User: What is the target?

Model: It is a Solanaceae protein, replication protein A 14 kDa subunit B-like, or possibly one domain of it.

User: Where does my minibinder sit on it?

Target: MDTSNPAVFVNAELLRSYVGRKVRAVIQVMRSDGGTVIGRSTDEQQIAVKGNPPGPLTTFVEVIGIADSNQSIRAEIWSNFGDTLDTHSYNHVCLLANGDYKHLFI

Starting binder: SDNMTKEELLEEIREVAKGNPKYADLYIELARNEAFSAQILRILLEYMAIRVAVKEAEEEEENQ

The predicted pose of the binder on its target:
Amino acid sequence: MDTSNPAVFVNAELLRSYVGRKVRAVIQVMRSDGGTVIGRSTDEQQIAVKGNPPGPLTTFVEVIGIADSNQSIRAEIWSNFGDTLDTHSYNHVCLLANGDYKHLFI
Amino acid sequence: SDNMTKEELLEEIREVAKGNPKYADLYIELARNEAFSAQILRILLEYMAIRVAVKEAEEEEENQ
């Protein structure tokens, strides 16, 4: 069993604190360019997601991967969340996981 | 599938918290705060289940 690191919930602002770590984030897909997907994070800032999705992406996608820069993730797992998502609620989870409940998530 | 209501998801989270008391305050926050949708509570439930499984595996390795 991989016991080393759960993926940390992040939005774009939080991502910069986790370069080299396993993260999970939701994006609203804006465009896709040859191995990179540009999306809007749940805090409204853009991030780049590198990798090859296993199939067509829905508007909202959760990615799990390695933060490889302040503004990018190299994706390992892609999960389609469909064409609607409560992004405010997801952003709330990112803030909660990095704030008062950090000891449970990180 | 994905048709669990918010109330059903909170009940599952409560059951995880009962077995893992460090999650008690988190469960209370999730139950009281209307900002958390059913879709997001499902994500949290899955995350917590994985974290519990990882913790149990780590404890078994330490006790061997």
């Amino acid at each position: 069993m991989d016991t080393s690191n759960p993926a940390v919930f992040v939005n774009a602002e939080l991502l910069r604190s986790y370069v080299g770590r396993k993260v999970r984030a939701v994006i609203q897909v804006m465009r896709s360019d040859g191995g990179t997907v540009i999306g809007r994070s749940t805090d409204e800032q853009q991030i780049a997601v590198k990798g090859n999705p296993p199939g067509p992406l829905t508007t909202f996608v959760e990615v799990i991967g390695i933060a490889d820069s302040n503004q990018s993730i190299r994706a390992e797992i892609w999960s389609n969340f469909g064409d609607t998502l409560d992004t405010h609620s997801y952003n709330h989870v990112c803030l909660l996981a990095n704030g008062d409940y950090k000891h449970l998530f990180i | 599938s994905d048709n669990m209501t918010k109330e059903e998801l909170l009940e599952e989270i409560r059951e995880v918290a009962k077995g893992n008391p460090k999650y008690a305050d988190l469960y209370i926050e999730l139950a009281r705060n209307e900002a958390f949708s059913a879709q997001i509570l499902r994500i949290l439930l899955e995350y917590m289940a994985i974290r519990v499984a990882v913790k149990e595996a780590e404890e078994e390795e330490e006790n061997q």

Model: It covers the target's helical residues S89, Y90, V93, L104 and F105, strand residues F9 and F81, and nearby loops, using its second and third helices and the loop between them. All structures and outcomes here are computed, with no experimental check. The best design so far serves as the template for each mutant.

User: What does N33->Y/A35->H/I40->Y do? Binder N33 grazes target H92, the A35 backbone hydrogen-bonds to target S89, and I40 rests on target S89 and Y90.

Model: This mutant is expected to be a much weaker binder, so the template stays. No reliable pose emerges. Three bulky rings may crowd the target's helix, though none can be blamed alone.

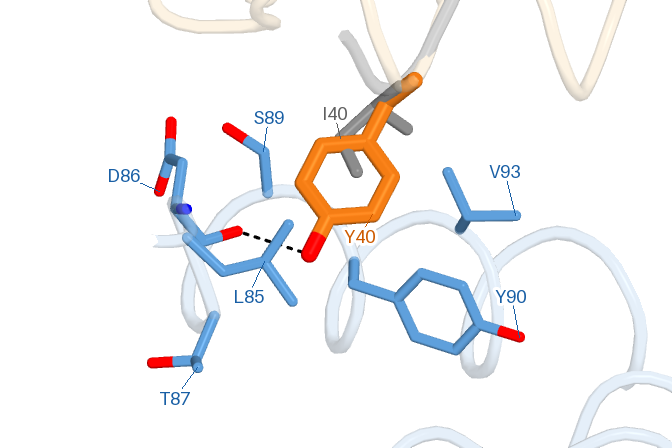
I40->Y near target S89, Y90 and V93, with the old side chain gray, the new one orange and target residues blue. Here and below, any dashes link polar atoms that lie close in one sampled model; the text follows the consensus of the predictions, so the two can differ.

User: And Q39->R/I43->T? In helix 3, Q39 lies against target L85, and I43 against target F9, F81 and Y90.

Model: Again, a far weaker binder is expected, and its placement is uncertain. A small, polar threonine may suit those aromatic rings poorly, but the arginine could also contribute.

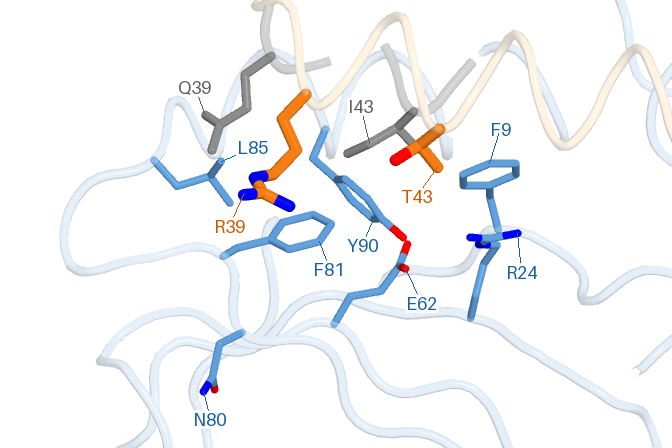
Q39->R/I43->T beside target F9, F81, L85 and Y90.

User: What about K22->I/R32->G/Y47->F? In helix 2, K22 touches target L104 and R32 has no lasting contact. In helix 3, Y47 meets target P6, F9 and F105 and hydrogen-bonds to the F105 backbone.

Model: It is expected to be a stronger binder and becomes the template. I22 keeps target L104, G32 makes no lasting contact, and F47 keeps target F9 and F105 without P6 or the hydrogen bond. Binder F36 loses target L96. Nonpolar side chains may match these greasy surfaces better, though the replacements share the credit.

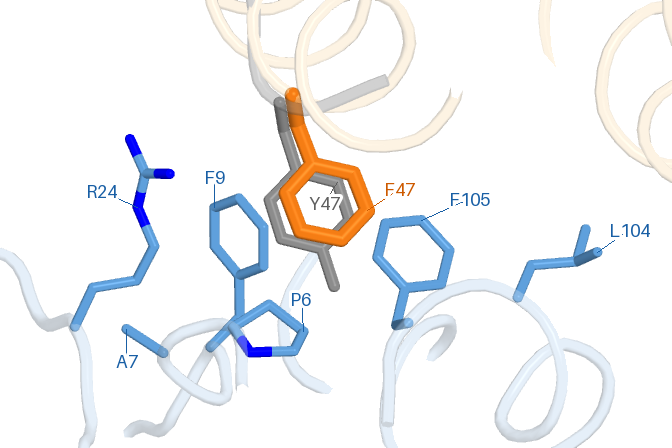
Y47->F near target P6, F9 and F105.

User: Suppose F47->Y restores the tyrosine, where phenylalanine now contacts target F9 and F105?

Model: That is expected to be a much weaker binder, so F47 stays. Tyrosine reaches the same rings without regaining its hydrogen bond. Partly burying an unpaired hydroxyl may be the cost.

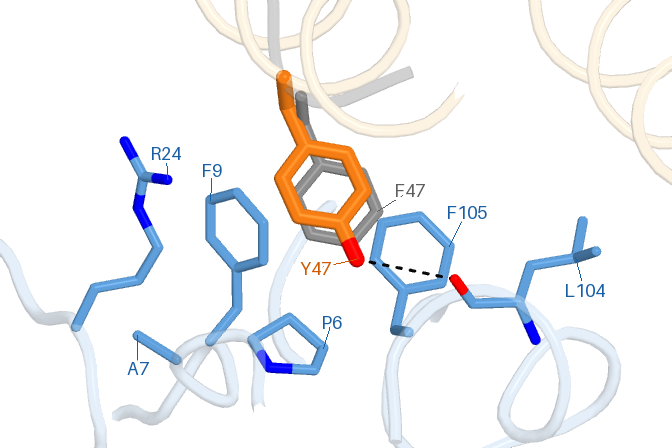
F47->Y near target F9 and F105.

User: How does I22->L/S37->P/F47->L fare? I22 touches target L104, loop residue S37 hydrogen-bonds to target D86, and F47 sits on target F9 and F105.

Model: The prediction is a far weaker binder, with no dependable pose. Proline cannot donate a hydrogen bond and leucine lacks a flat ring, so several causes are plausible.

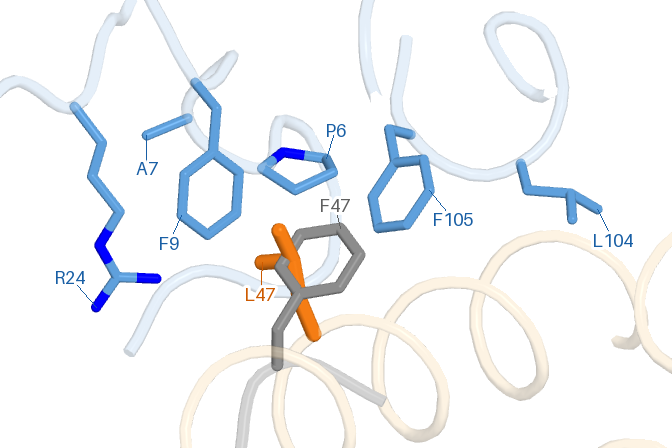
F47->L beside target F9 and F105.

User: And L26->Q/S37->T/I43->L? L26 in helix 2 covers target Y101, L104 and F105, S37 bonds to target D86, and I43 meets target F9, F81 and Y90.

Model: A weaker binder is expected, and the template holds. T37 keeps its bond, but L43 loses target F81. Q26 leaves target Y101 and F105 and hydrogen-bonds to H103, while neighboring helix 2 contacts shift. Poorer nonpolar coverage may explain the decline.

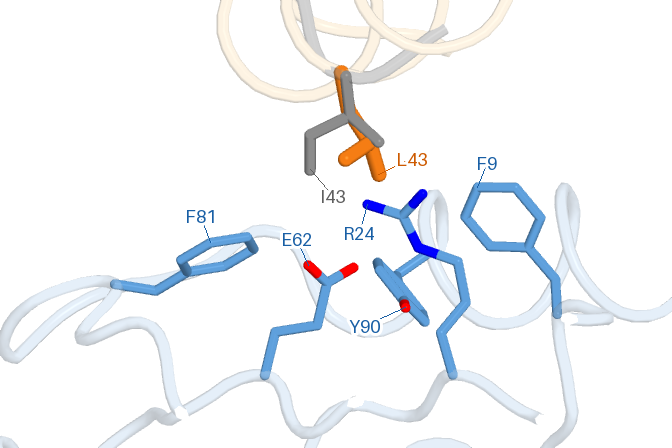
I43->L among target F9, F81 and Y90.

User: What of Q39->R alone, at the position touching target L85?

Model: Predicted binding is about the same, so Q39 stays. Arginine keeps L85 and hydrogen-bonds to the backbone of target F81 and T84, for no net gain. This points to threonine as the problem in the earlier pair.

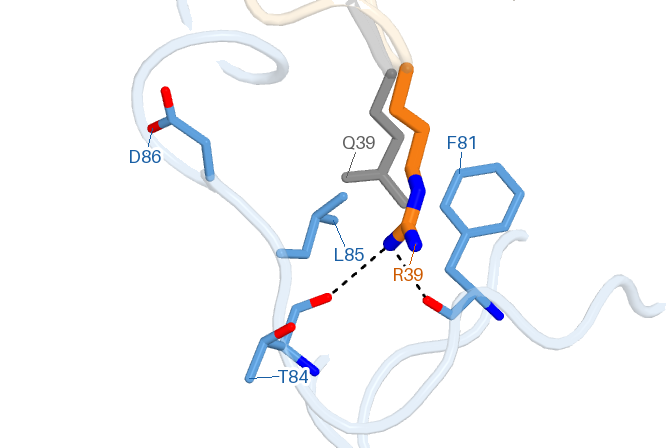
Q39->R near target F81, T84 and L85.

User: Next is L44->V/V54->I, in helix 3. L44 contacts target V93 and F105, and V54 contacts target T3.

Model: This is expected to be a stronger binder, and both replacements enter the template. V44 keeps only target V93 and I54 just brushes T3, while binder S37 gains a backbone hydrogen bond to target D86 and I40 reaches D86 too. The smaller valine may let the helix settle better, but neither replacement is isolated.

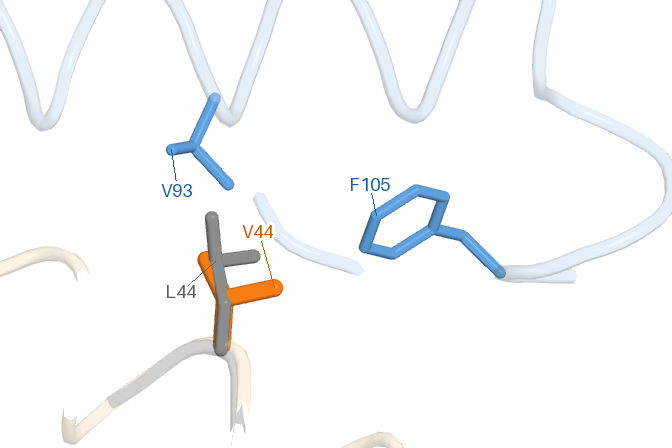
L44->V beside target V93 and F105.

User: What happens with I43->T alone, against target F9, F81 and Y90?

Model: The mutant is expected to be a much weaker binder, so I43 remains. Threonine reaches only F9, and binder S37 loses its hydrogen bonds to target D86. The aromatic cluster seems to need a larger, nonpolar partner.

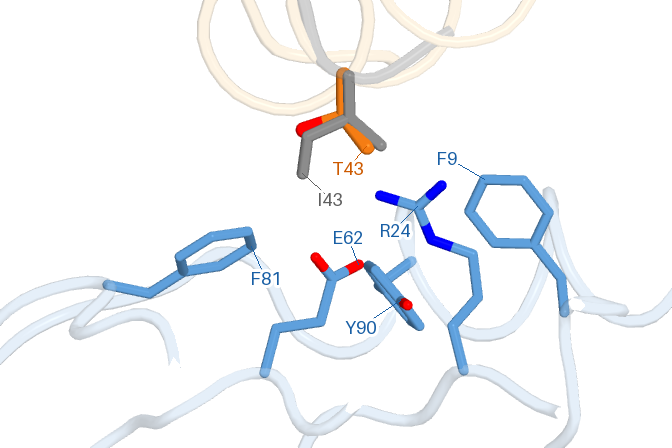
I43->T facing target F9, F81 and Y90.

User: And F36->G? This loop residue leans on target S89 and H92.

Model: Expect a far weaker binder; the template is unchanged. Glycine hardly reaches S89 and leaves H92. Removing the ring probably costs packing and loosens the loop.

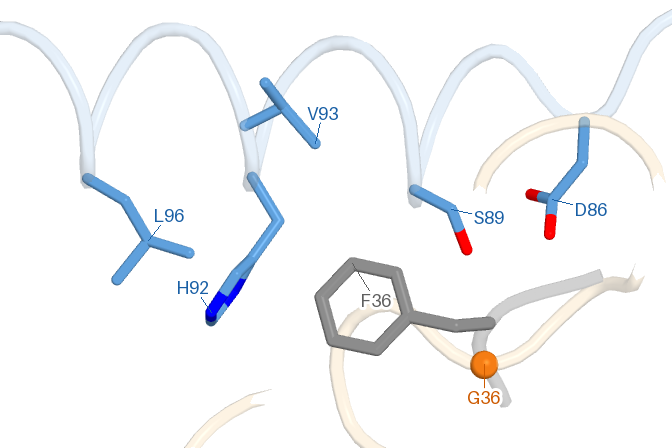
F36->G near target S89 and H92.

User: How about I22->L/E29->W? I22 touches target L104, and E29 in helix 2 lies along target L96 and Y101.

Model: It too is expected to be a much weaker binder, without a trustworthy pose. Tryptophan may be too bulky here, though L22 also appears in an earlier mutant with no clear pose.

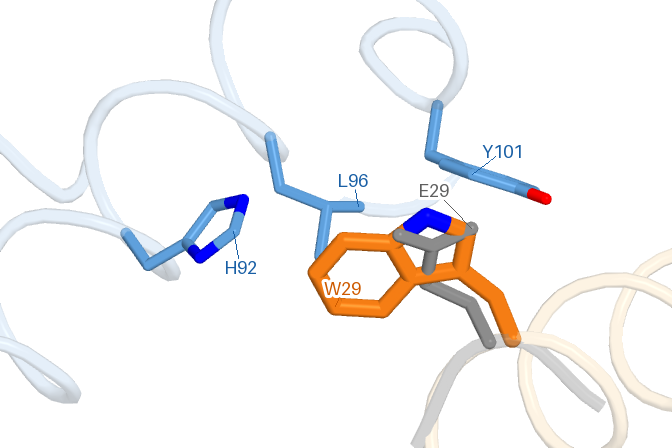
E29->W near target L96 and Y101.

User: What does A35->I do, where alanine only hydrogen-bonds to target S89 through its backbone?

Model: A stronger binder is expected, making this the new template. Isoleucine keeps that bond and adds packing against target H88 and H92. Binder F36 now reaches target V93 and L96, and the S37 backbone bond moves from target D86 to S89. The larger side chain probably covers histidine faces that alanine leaves bare.

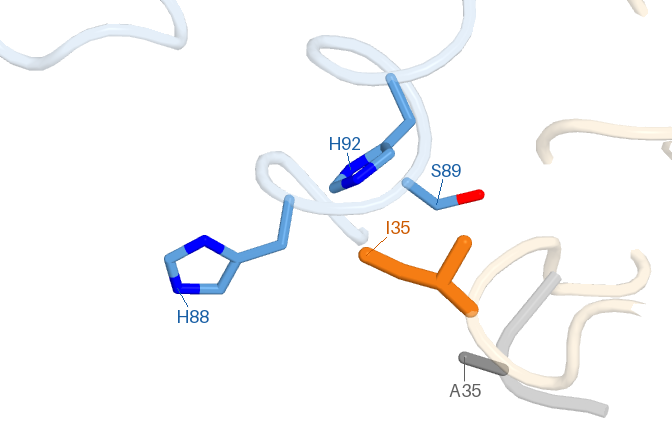
A35->I beside target H88, S89 and H92.

User: And Q39->R/I40->V? Q39 now touches target L85 and bonds to the backbone of T84 and D86, while I40 contacts target L85, S89 and Y90.

Model: Expected binding changes little, and the template stays. R39 bonds to the target's F81 backbone instead, and V40 trades target L85 for V93. The exchanges appear to balance.

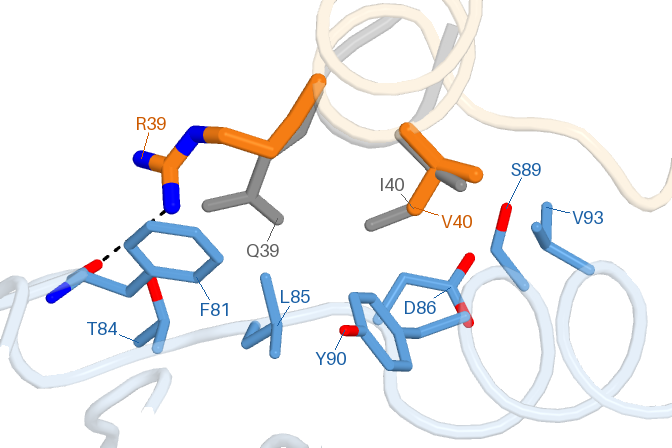
Q39->R/I40->V near target F81, L85, Y90 and V93.

User: What about E15->Q/E34->D/I43->T? E15 in helix 1 and E34 in the loop have no lasting target contact; I43 meets target F9, F81 and Y90.

Model: This mutant is expected to be a weaker binder and is set aside. Q15 and D34 make no lasting contact either, T43 retains only F9, and binder S37 and Q39 lose hydrogen bonds. Threonine is the likely cause, given its effect alone.

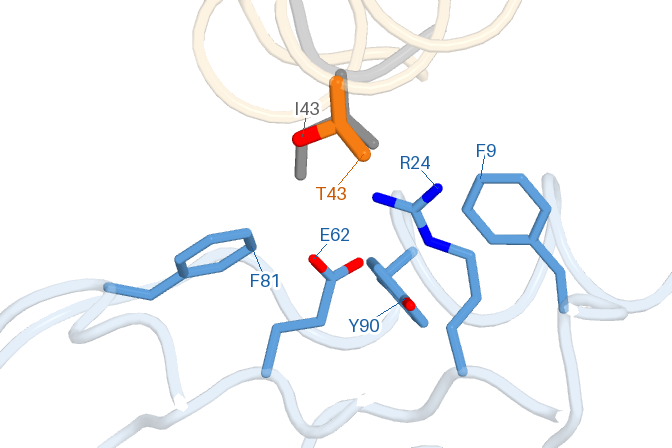
I43->T near target F9, F81 and Y90.

User: And V16->I, at a helix 1 position with no stable target contact?

Model: It is expected to bind about as well, so V16 stays. Isoleucine also stays off the interface, which probably explains the result.

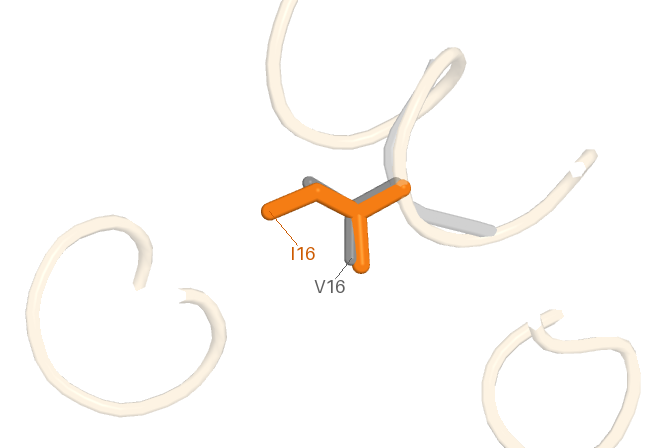
V16->I, with no target residue close enough to draw.

User: How does I40->V/I43->T/E56->D do? I40 touches target L85, S89 and Y90, I43 touches target F9, F81 and Y90, and E56 in helix 3 has no lasting partner.

Model: The expectation is a weaker binder, leaving the template in place. V40 swaps target L85 for V93, D56 stays clear, and binder S37 loses target D86. T43 once more keeps only F9, the probable source of the loss.

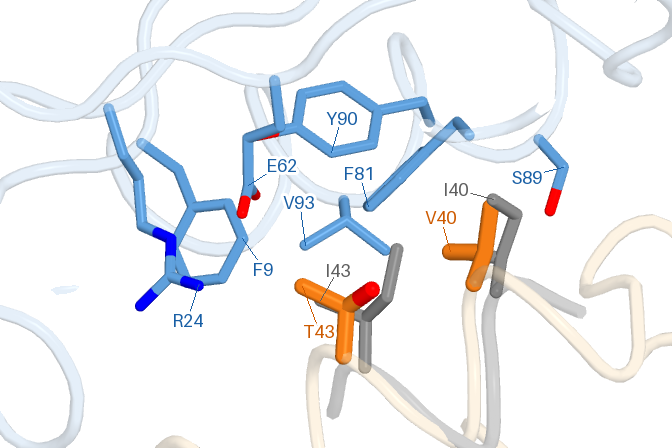
I40->V/I43->T near target F9, F81, Y90 and V93.

User: What about I22->S/Y23->L, two helix 2 residues that lie against target L104?

Model: A much weaker binder is expected, so neither is kept. Both still touch L104, so the contacts alone do not explain it. Smaller side chains may bury that leucine less fully.

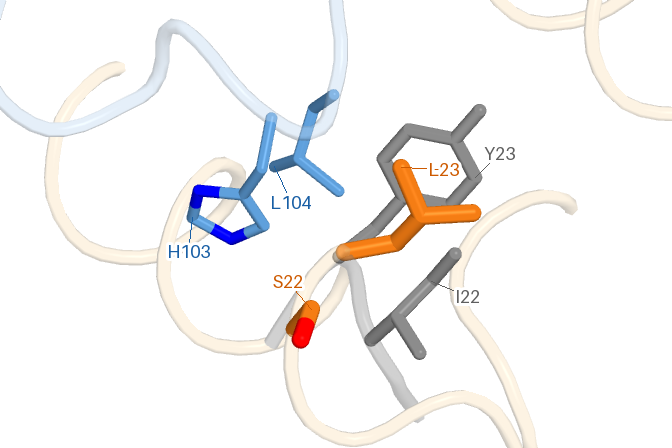
I22->S/Y23->L near target H103 and L104.

User: And I40->V alone, against target L85, S89 and Y90?

Model: It is expected to be a comparable binder, and I40 stays. Valine exchanges target L85 for V93, and binder S37 loses its hydrogen bond to target D86. Either branched side chain seems to fit.

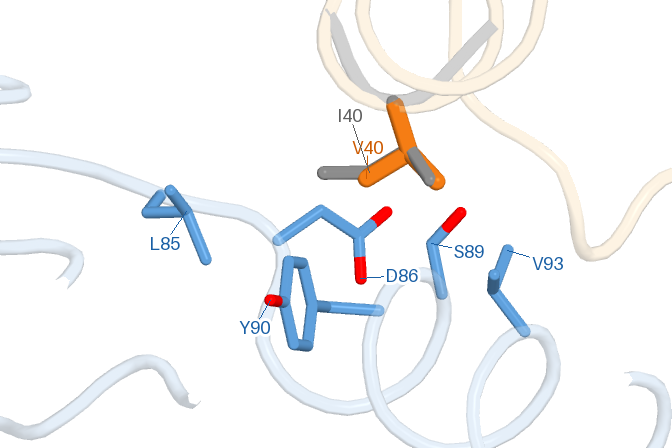
I40->V near target L85, S89, Y90 and V93.

User: Which design is best overall?

Model: The template carrying K22->I/R32->G/A35->I/L44->V/Y47->F/V54->I. It has a confidently modelled interface and is expected to be a far stronger binder than the start.

Final binder: SDNMTKEELLEEIREVAKGNPIYADLYIELAGNEIFSAQILRIVLEFMAIRVAIKEAEEEEENQ

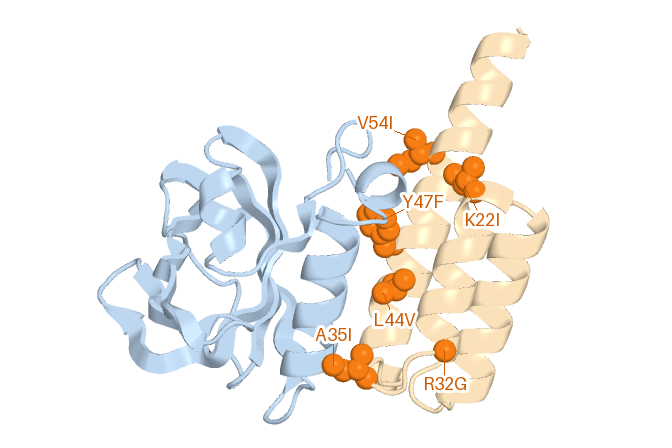
The final complex, with the target pale blue, the binder pale orange and side chains that differ from the start as orange spheres.

User: What does this target want from a binder?

Model: The predictions favor mostly nonpolar side chains of the right size. Single replacements give the clearest evidence: isoleucine at binder position 43 against target F9, F81 and Y90; phenylalanine at 47 against target F9 and F105; and isoleucine at 35 and phenylalanine at 36 along the target helix bearing H92.

Combined replacements suggest keeping binder I22, Y23 and L26 around target L104, and V44 with I54 in helix 3. Binder S37 and Q39 supply hydrogen bonds around target D86. Position 39 also accepts arginine, and position 40 accepts valine.

The predictions disfavor threonine at 43, tyrosine at 47 and glycine at 36. Large rings at 29 or 40, proline at 37 and leucine at 22 are also suspect, though each appears only alongside other replacements.